# Side-chain recognition in a minibinder for a tail fiber protein

The target is a tail fiber protein, or possibly one domain of it.

Target sequence: MSEFRAQKVISSLPALQANTLYFVRTGDGFDLFCSDQTGSVAHKLNDGDARIQREPFLLRGANTGSVAITLPIFYTENITLLRIVNAQNTLTGSSGSAVVNLLFGSGASFTTIPGLGSRTITTSPTNHSVSGNGQLITAAQQIRIEFASFTSGPVDVGLTFEYSRG

Starting minibinder: SDVEELEFSEKDKKKLRSIQKVLDVYFEQLKKSGSEKDRKEIERNIFKFMRKLSHFFYRLWDEVIN

Structure prediction before any mutation:
């Protein structure tokens, strides 16, 4: 019995099965538990809330042209960026959309964050994950948003950065 | 029921099997531990190991599960 069996669980752990990974919903996220090979005990695998941080950001100005904007620093140590959450055009009355790239770097050297290139922002909120295991962004680096194109009018960008410390 | 079985890509299954091997070592250590202090240290090591994998599990949550 060497393979994980995995289950999504709505509220609480069920009767345990052996070698089973449990994703237990906790509001917007989840806890992880894994049973041992006997199925008699499940061990919590995450220390949870202290690791994952969310920082909302709003770019106002009814943007309509190609521009790159270096975002404010919201951390004082290295972070690993995991995704952007609820990315949308929040401009009242606008039906506009934009294609954006998120980049990281410093000075004149910025590189597209893997998985966050050419993401479309519309009036509908969307989530966009960083590819792989996340993107390390050092305390000396910054995040930049680059507007590549616009359709149907201006946008304001609302989004939430989700990251872990370290 | 309130439980949903999950299916993952072969690439993700392979990584989960690798993770399982490491977790089994920690679970065996927990079975053998004789004190609460030792158990807490082992749990802390599990949390450290899992912290390095947080993006992987969160991606599974976003793309496959949720």
């Amino acid at each position: 019995m060497s393979e994980f069996r995995a289950q999504k669980v709505i509220s609480s752990l069920p009767a345990l099965q052996a070698n089973t990974l449990y994703f237990v919903r906790t509001g917007d996220g989840f806890d992880l538990f894994c049973s041992d090979q006997t199925g008699s005990v499940a061990h919590k695998l995450n220390d949870g809330d202290a690791r994952i941080q969310r920082e909302p950001f709003l770019l106002r100005g009814a943007n309509t042209g190609s521009v790159a904007i270096t975002l404010p620093i919201f951390y004082t140590e290295n972070i690993t960026l995991l995704r952007i959450v609820n990315a949308q055009n929040t401009l009242t009355g606008s039906s506009g959309s934009a294609v954006v790239n998120l980049l990281f770097g410093s000075g004149a050297s910025f590189t597209t964050i893997p998985g966050l290139g050419s993401r479309t922002i519309t009036t509908s909120p969307t989530n966009h994950s960083v590819s792989g295991n996340g993107q390390l962004i050092t305390a000396a680096q910054q995040i930049r948003i680059e507007f590549a194109s616009f359709t149907s009018g201006p946008v304001d960008v609302g989004l939430t950065f989700e990251y872990s410390r370290g | 029921s309130d439980v949903e079985e999950l299916e993952f890509s072969e690439k993700d299954k392979k990584k989960l099997r690798s993770i399982q091997k490491v977790l089994d070592v920690y679970f065996e250590q927990l079975k053998k531990s004789g004190s609460e202090k030792d158990r807490k240290e082992i749990e802390r090591n599990i949390f450290k190991f899992m912290r390095k994998l947080s993006h992987f599990f969160y991606r599974l949550w976003d793309e496959v599960i949720n």

All structures and outcomes here are computational predictions, untested by experiment.

## 1. F27I/I65F

In the starting design, the first baseline, binder Phe27 projects from the first helix against target Cys34, Asp36, His43 and Leu45. Binder Ile65, on the second helix, touches target Lys8 and Phe23 and hydrogen-bonds to Lys8 through its backbone.

Predicted binding is weaker. Ile27 reaches only target His43, and Phe65 merely grazes target Val9 and Arg25. Both replacements are hydrophobic, so shape is the likely problem.

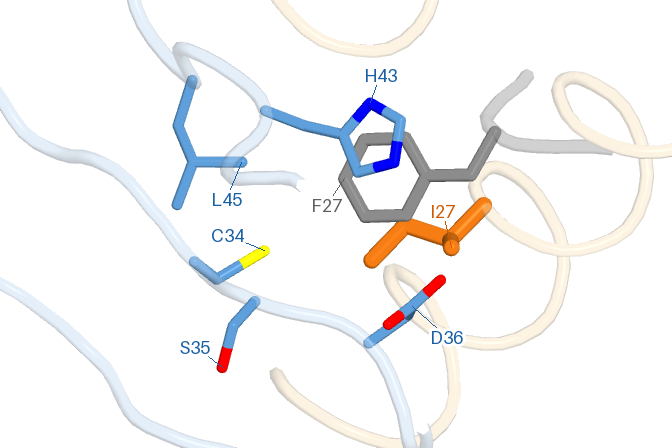
F27I beside target Cys34, Asp36, His43 and Leu45, with the old side chain gray, the new one orange and target residues blue. Only one of the repeated predictions is pictured each time, with dashes for its possible hydrogen bonds; a bond that most other predictions lack is treated as absent in the text.

## 2. E5M/F27H

Binder Glu5, in the short N-terminal strand, hydrogen-bonds to target Gln7. It becomes methionine, while the Phe27 ring becomes an imidazole.

The predicted loss is large, and the binder has no reliable placement. Methionine cannot reproduce the hydrogen bond, and histidine may be too polar beside target Cys34 and Leu45. Either could be responsible.

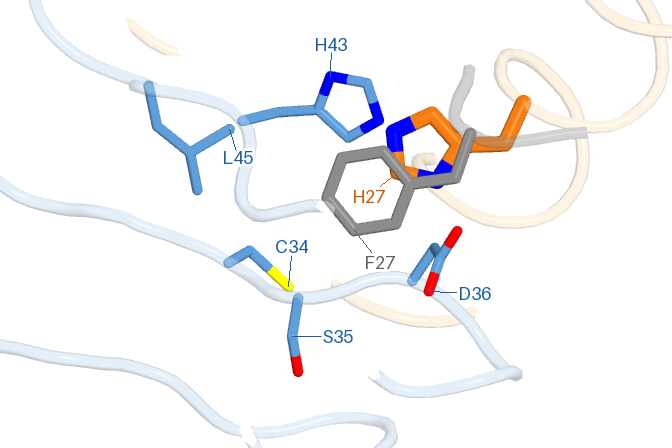
F27H with target Cys34, Asp36, His43 and Leu45.

## 3. R17K/F27W

Arg17, on the binder's first helix, only brushes target Glu3. It becomes lysine as binder Phe27 is enlarged to tryptophan.

The pair is predicted to be harmful. Trp27 keeps the phenylalanine's partners, but Lys17 makes no lasting contact and binder Ile46 leaves target Leu45. The larger ring may disturb nearby packing, though the contacts offer no clear explanation.

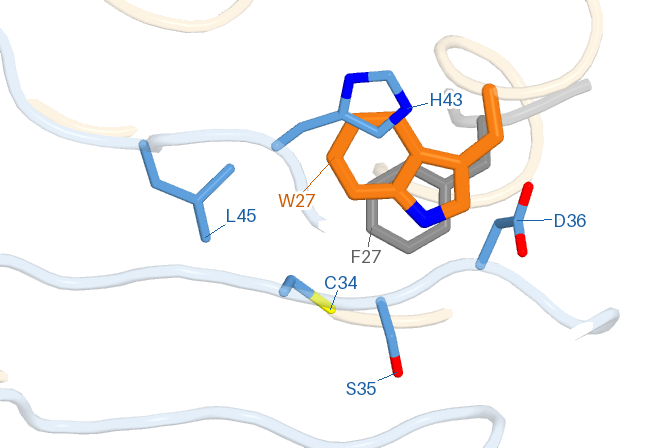
F27W with target Cys34, Asp36, His43 and Leu45.

## 4. F47L/I65P

Both mutations fall in the binder's second helix, where Phe47 lies against target Leu45, Asn46 and Asp47, and Ile65 meets target Lys8 and Phe23.

They are predicted to destabilize the complex. Leu47 no longer reaches target Leu45. Pro65 scarcely touches target Lys8, whose backbone hydrogen bond passes to binder Val64. Reduced hydrophobic contact at both sites is a plausible cause.

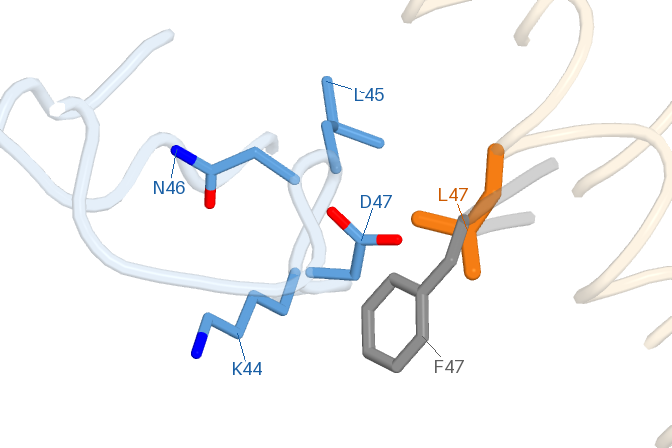
F47L with target Lys44, Leu45, Asn46 and Asp47.

## 5. R51L/F57L

On the binder's second helix, Arg51 forms a salt bridge with target Asp47, and Phe57 rests on target Phe23, Phe30 and Leu32. Each becomes leucine.

Predicted binding is much weaker, with no dependable bound arrangement. Leucine may underfill the aromatic patch around position 57, but the simultaneous removal of a charge pair leaves the cause open.

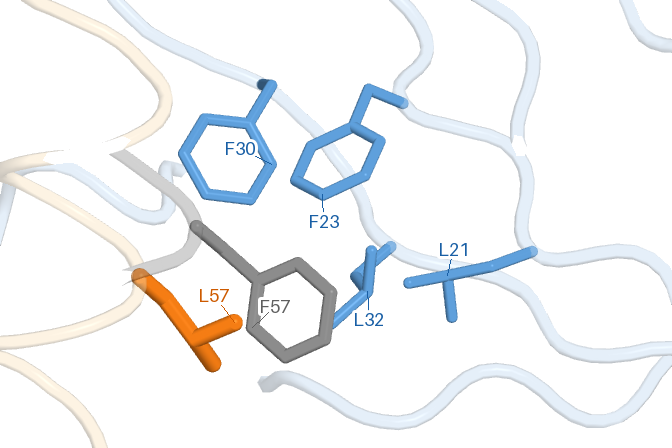
F57L with target Leu21, Phe23, Phe30 and Leu32.

## 6. L6Y/F27N

Binder Leu6, just past the strand, shares a backbone hydrogen bond with target Ala6 and nestles against Ala6, Gln7, Lys8 and Phe23. It grows to tyrosine, while binder Phe27 shrinks to asparagine.

A large predicted loss follows, and the binder's position becomes uncertain. Tyrosine may crowd the strand pairing, and a small amide is probably a poor substitute for a broad nonpolar ring.

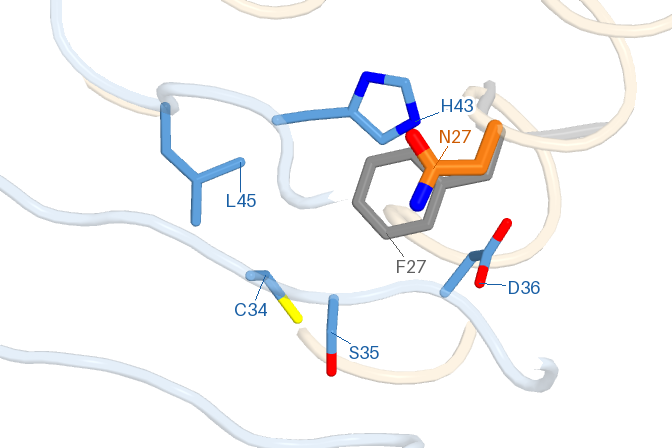
F27N, overlaid on the baseline's pose, with target Cys34, Asp36, His43 and Leu45.

## 7. L16S/L30M

These leucines belong to the binder's first helix. Leu16 touches target Phe4, and Leu30 touches target His43.

This variant is predicted to bind more weakly. Both new residues keep those partners, yet binder Phe57 loses target Phe30, and binder Ile65 loses its packing against target Lys8 and Phe23. Serine presumably buries less of Phe4, but the distant losses have no obvious cause.

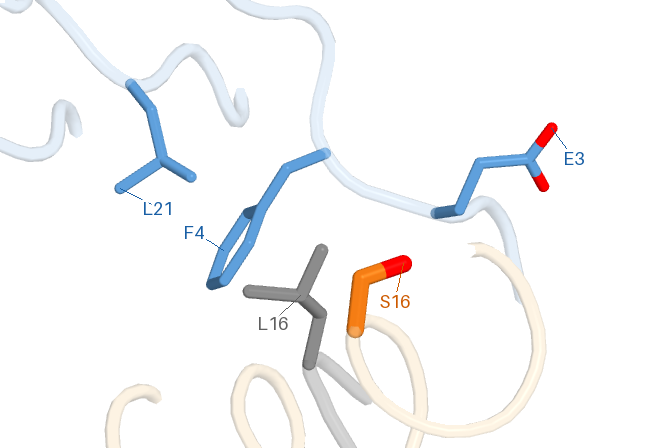
L16S with target Glu3, Phe4 and Leu21.

## 8. K15R/Q20I

Also on the first helix, binder Lys15 has no consistent partner, while binder Gln20 lies against target Phe4.

Predicted binding is stronger, and this variant becomes the baseline. Ile20 touches both target Phe4 and Leu21, binder Arg17 joins in against Phe4, and Arg15 lightly contacts target Asn133. Exchanging an amide for a hydrocarbon probably suits this nonpolar patch, although the arginine may share the credit.

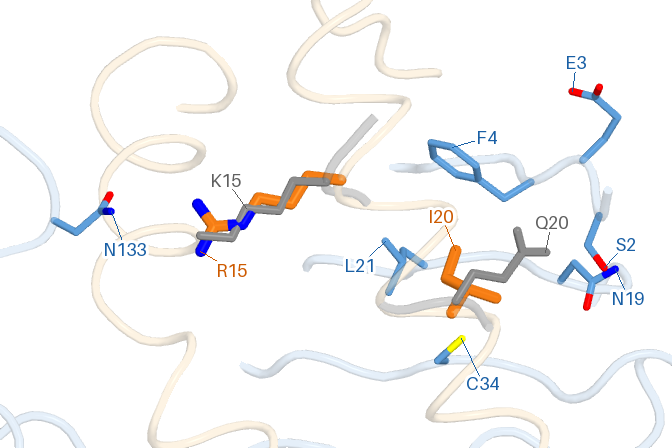
Q20I and K15R with target Phe4, Leu21 and Asn133.

## 9. E5K/F27Y

In the new baseline, binder Glu5 forms a salt bridge with target Arg5 as well as contacting Gln7. Its charge is reversed, and binder Phe27 acquires a hydroxyl group.

The mutations are predicted to be very harmful, and no trustworthy pose emerges. Lys5 would be expected to repel target Arg5, while the tyrosine hydroxyl may be hard to accommodate.

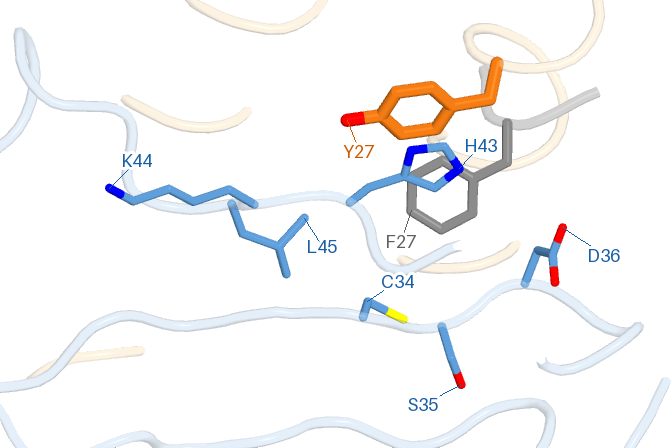
F27Y with target Cys34, Asp36, His43 and Leu45.

## 10. E5F/M50E

Binder Glu5, the partner of target Arg5 and Gln7, becomes aromatic. Binder Met50, which reaches from the second helix to target Leu45, becomes acidic.

Predicted binding is far weaker. Phe5 lies against Arg5 and Gln7 without polar bonds, and binder Asp2 loses its backbone hydrogen bond to target Ile10. Glu50 finds a salt bridge with target Arg51 but puts a charge beside Leu45. Both sites appear to receive unsuitable chemistry.

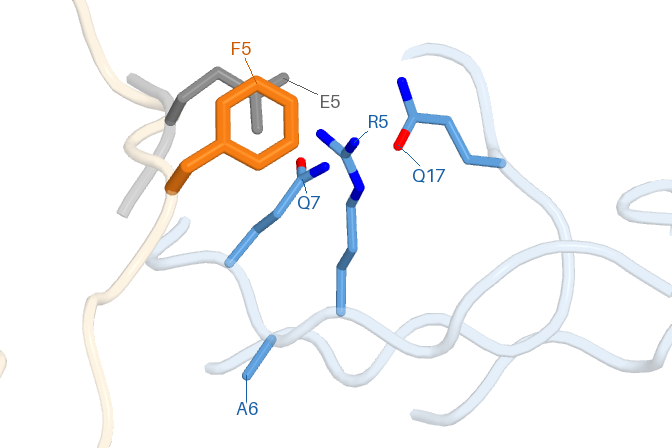
E5F with target Arg5, Ala6 and Gln7.

## 11. F27Y/K31G

Tyrosine again replaces binder Phe27. One helical turn away, binder Lys31, which forms a salt bridge with target Asp36, becomes glycine.

The pair is predicted to destabilize the complex severely. Tyr27 retains target His43 and Leu45 but loses Cys34 and Asp36, and the salt bridge disappears. Binder Leu30 and Phe47 also shed contacts. Glycine may loosen the helix, though large losses in both Tyr27 variants cast suspicion on the hydroxyl too.

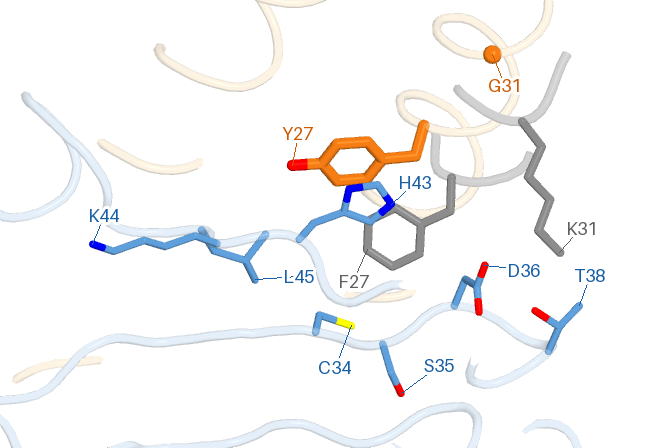
F27Y and K31G with target Cys34, Asp36, His43 and Leu45.

## 12. I20G/H55S

Binder Ile20 covers target Phe4 and Leu21. His55, on the binder's second helix, touches target Leu82 and the Gly132 to Gly134 loop, hydrogen-bonding to the Gly132 backbone.

The result is a predicted loss. Gly20 makes only a backbone hydrogen bond with target Met1, Ser55 has no stable partner, and binder Asp62 loses its salt bridge with target Arg83. Both replacements seem too small to span the interface.

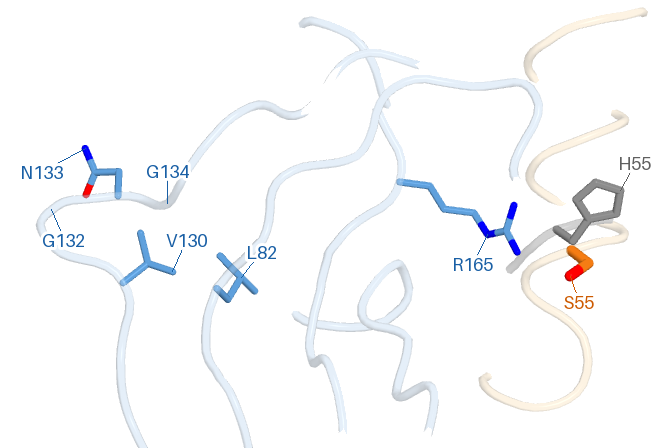
H55S with target Leu82, Gly132, Asn133 and Gly134.

## 13. E5D/D24Q

Binder Glu5 is shortened while keeping its charge beside target Arg5. Asp24, on the binder's first helix, touches and hydrogen-bonds to target Gln37, and becomes a longer, neutral amide.

These mutations bring a predicted gain and are carried into the baseline. Asp5 preserves the bonds to target Arg5 and Gln7. Gln24 hydrogen-bonds to target Asn19 and the backbones of Ser35 and Gln37, and lies against Asp36. Binder Arg17 gains a salt bridge with target Glu3, although Ile20 leaves target Leu21. Glutamine's reach and ability to donate hydrogen bonds probably help, as may removing an acid near Asp36.

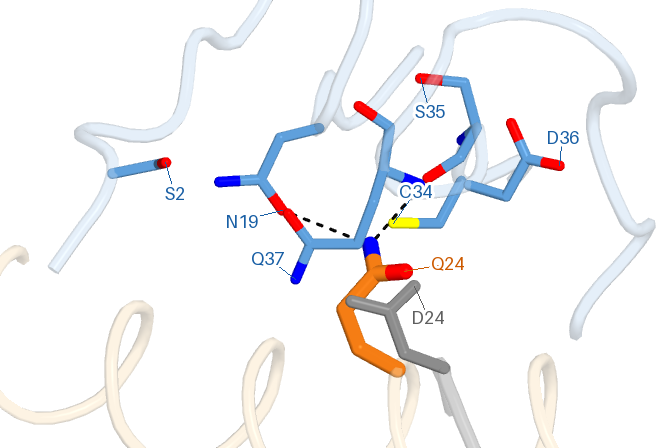
D24Q with target Asn19, Ser35, Asp36 and Gln37.

## 14. F27M/I65L

Binder Phe27 now touches target Ser35 in addition to its earlier partners, and binder Ile65 still meets target Lys8 and Phe23. Both receive other hydrophobic side chains.

The exchange is predicted to be harmful. Met27 misses target Leu45, while Leu65 gives up target Phe23 and the backbone hydrogen bond. As in the first variant, hydrophobicity without the original shape appears insufficient.

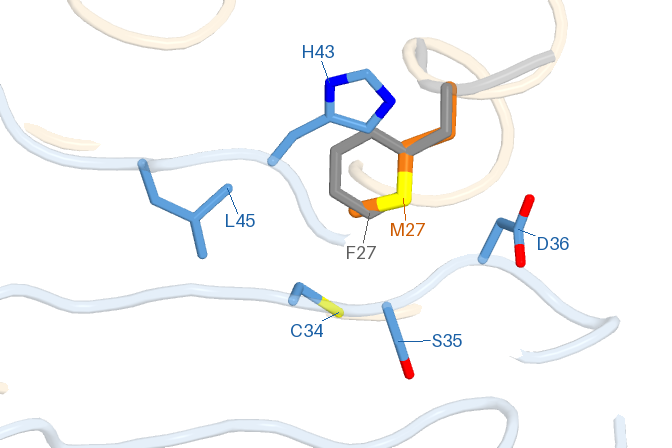
F27M, with the baseline binder overlaid on the variant's pose, beside target Cys34, Ser35, Asp36, His43 and Leu45.

## 15. R15K/Q24D

Two binder positions revert to their starting residues. In the baseline, Arg15 hydrogen-bonds to target Asn133, and Gln24 links target Asn19 with Ser35 and Gln37.

Predicted binding is weaker. Lys15 has no persistent contact, Asp24 merely touches target Gln37, and binder Asp5 loses its salt bridge with target Arg5. This supports a role for the longer hydrogen-bond donors without separating their contributions.

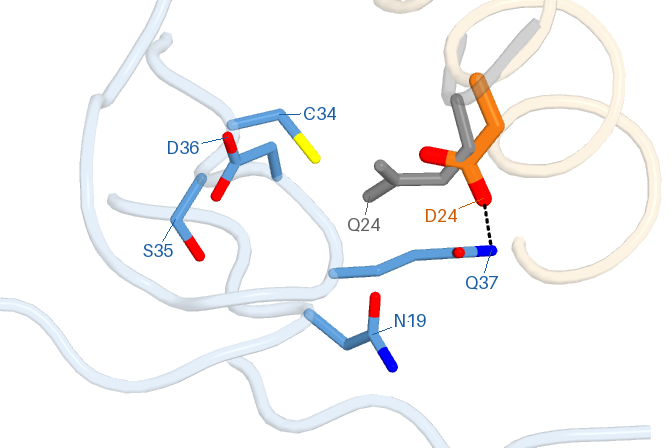
Q24D with target Asn19, Ser35, Asp36 and Gln37.

## 16. R17M/L23K

On the binder's first helix, Arg17 pairs with target Glu3 and rests on Phe4, while Leu23 contacts target Leu45.

The predicted loss is large. Met17 and Lys23 still touch Phe4 and Leu45 respectively, but the salt bridge is gone, the binder shifts, and Gln24 loses part of its network. As in variant 10, a charge beside target Leu45 is a plausible contributor.

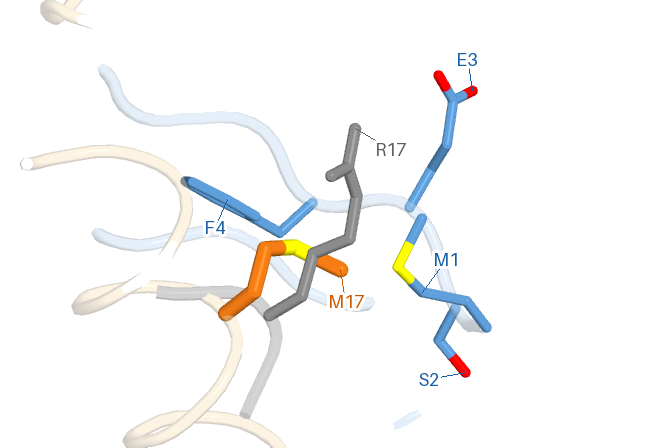
R17M with target Glu3 and Phe4.

## What the target asks of a binder

The best design is variant 13, which carries E5D/K15R/Q20I/D24Q. Its predicted binding is much stronger than that of the starting design, and its interface is modelled with confidence.

Final sequence: SDVEDLEFSEKDKKRLRSIIKVLQVYFEQLKKSGSEKDRKEIERNIFKFMRKLSHFFYRLWDEVIN

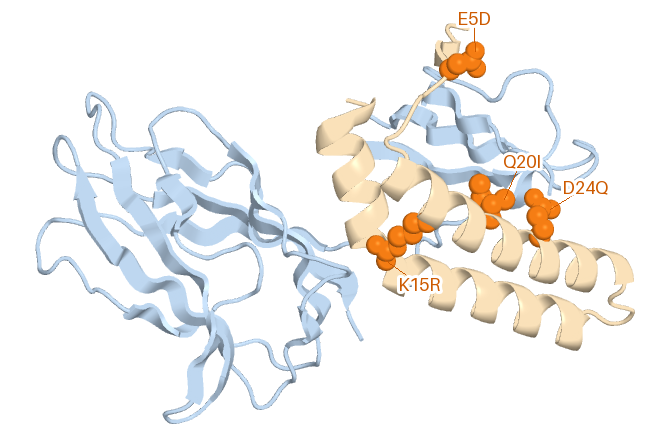
The final complex, with the target pale blue, the binder pale orange and side chains that differ from the start as orange spheres.

Because mutations come in pairs, preferences at single positions remain inferences. The predictions favor a binder whose N-terminal segment pairs its backbone with target Ala6, Lys8 and Ile10, presenting an acid at position 5 to target Arg5 and Gln7.

They also favor well-fitted hydrophobic side chains over three target patches. Target Phe4 takes binder Leu16 and Ile20. The surface around target His43 and Leu45 takes binder Leu23, Phe27, Leu30, Phe47 and Met50. The region around target Phe23 and Phe30 takes binder Leu6, Phe57 and Ile65, together with Tyr58 and Trp61, which are never varied. Every variant replacing Phe27 is a predicted loss, and the losses are largest with histidine, asparagine or tyrosine there.

Around these patches, the predictions favor polar side chains long enough to reach a partner: binder Arg15 to target Asn133, Arg17 to target Glu3, Gln24 to target Asn19 and the Ser35 to Gln37 backbone, Lys31 to target Asp36, and His55 to the target's Gly132 loop. They disfavor charges beside target Leu45, loss of the acid facing target Arg5, smaller side chains at the aromatic contacts, and glycine at helical interface positions.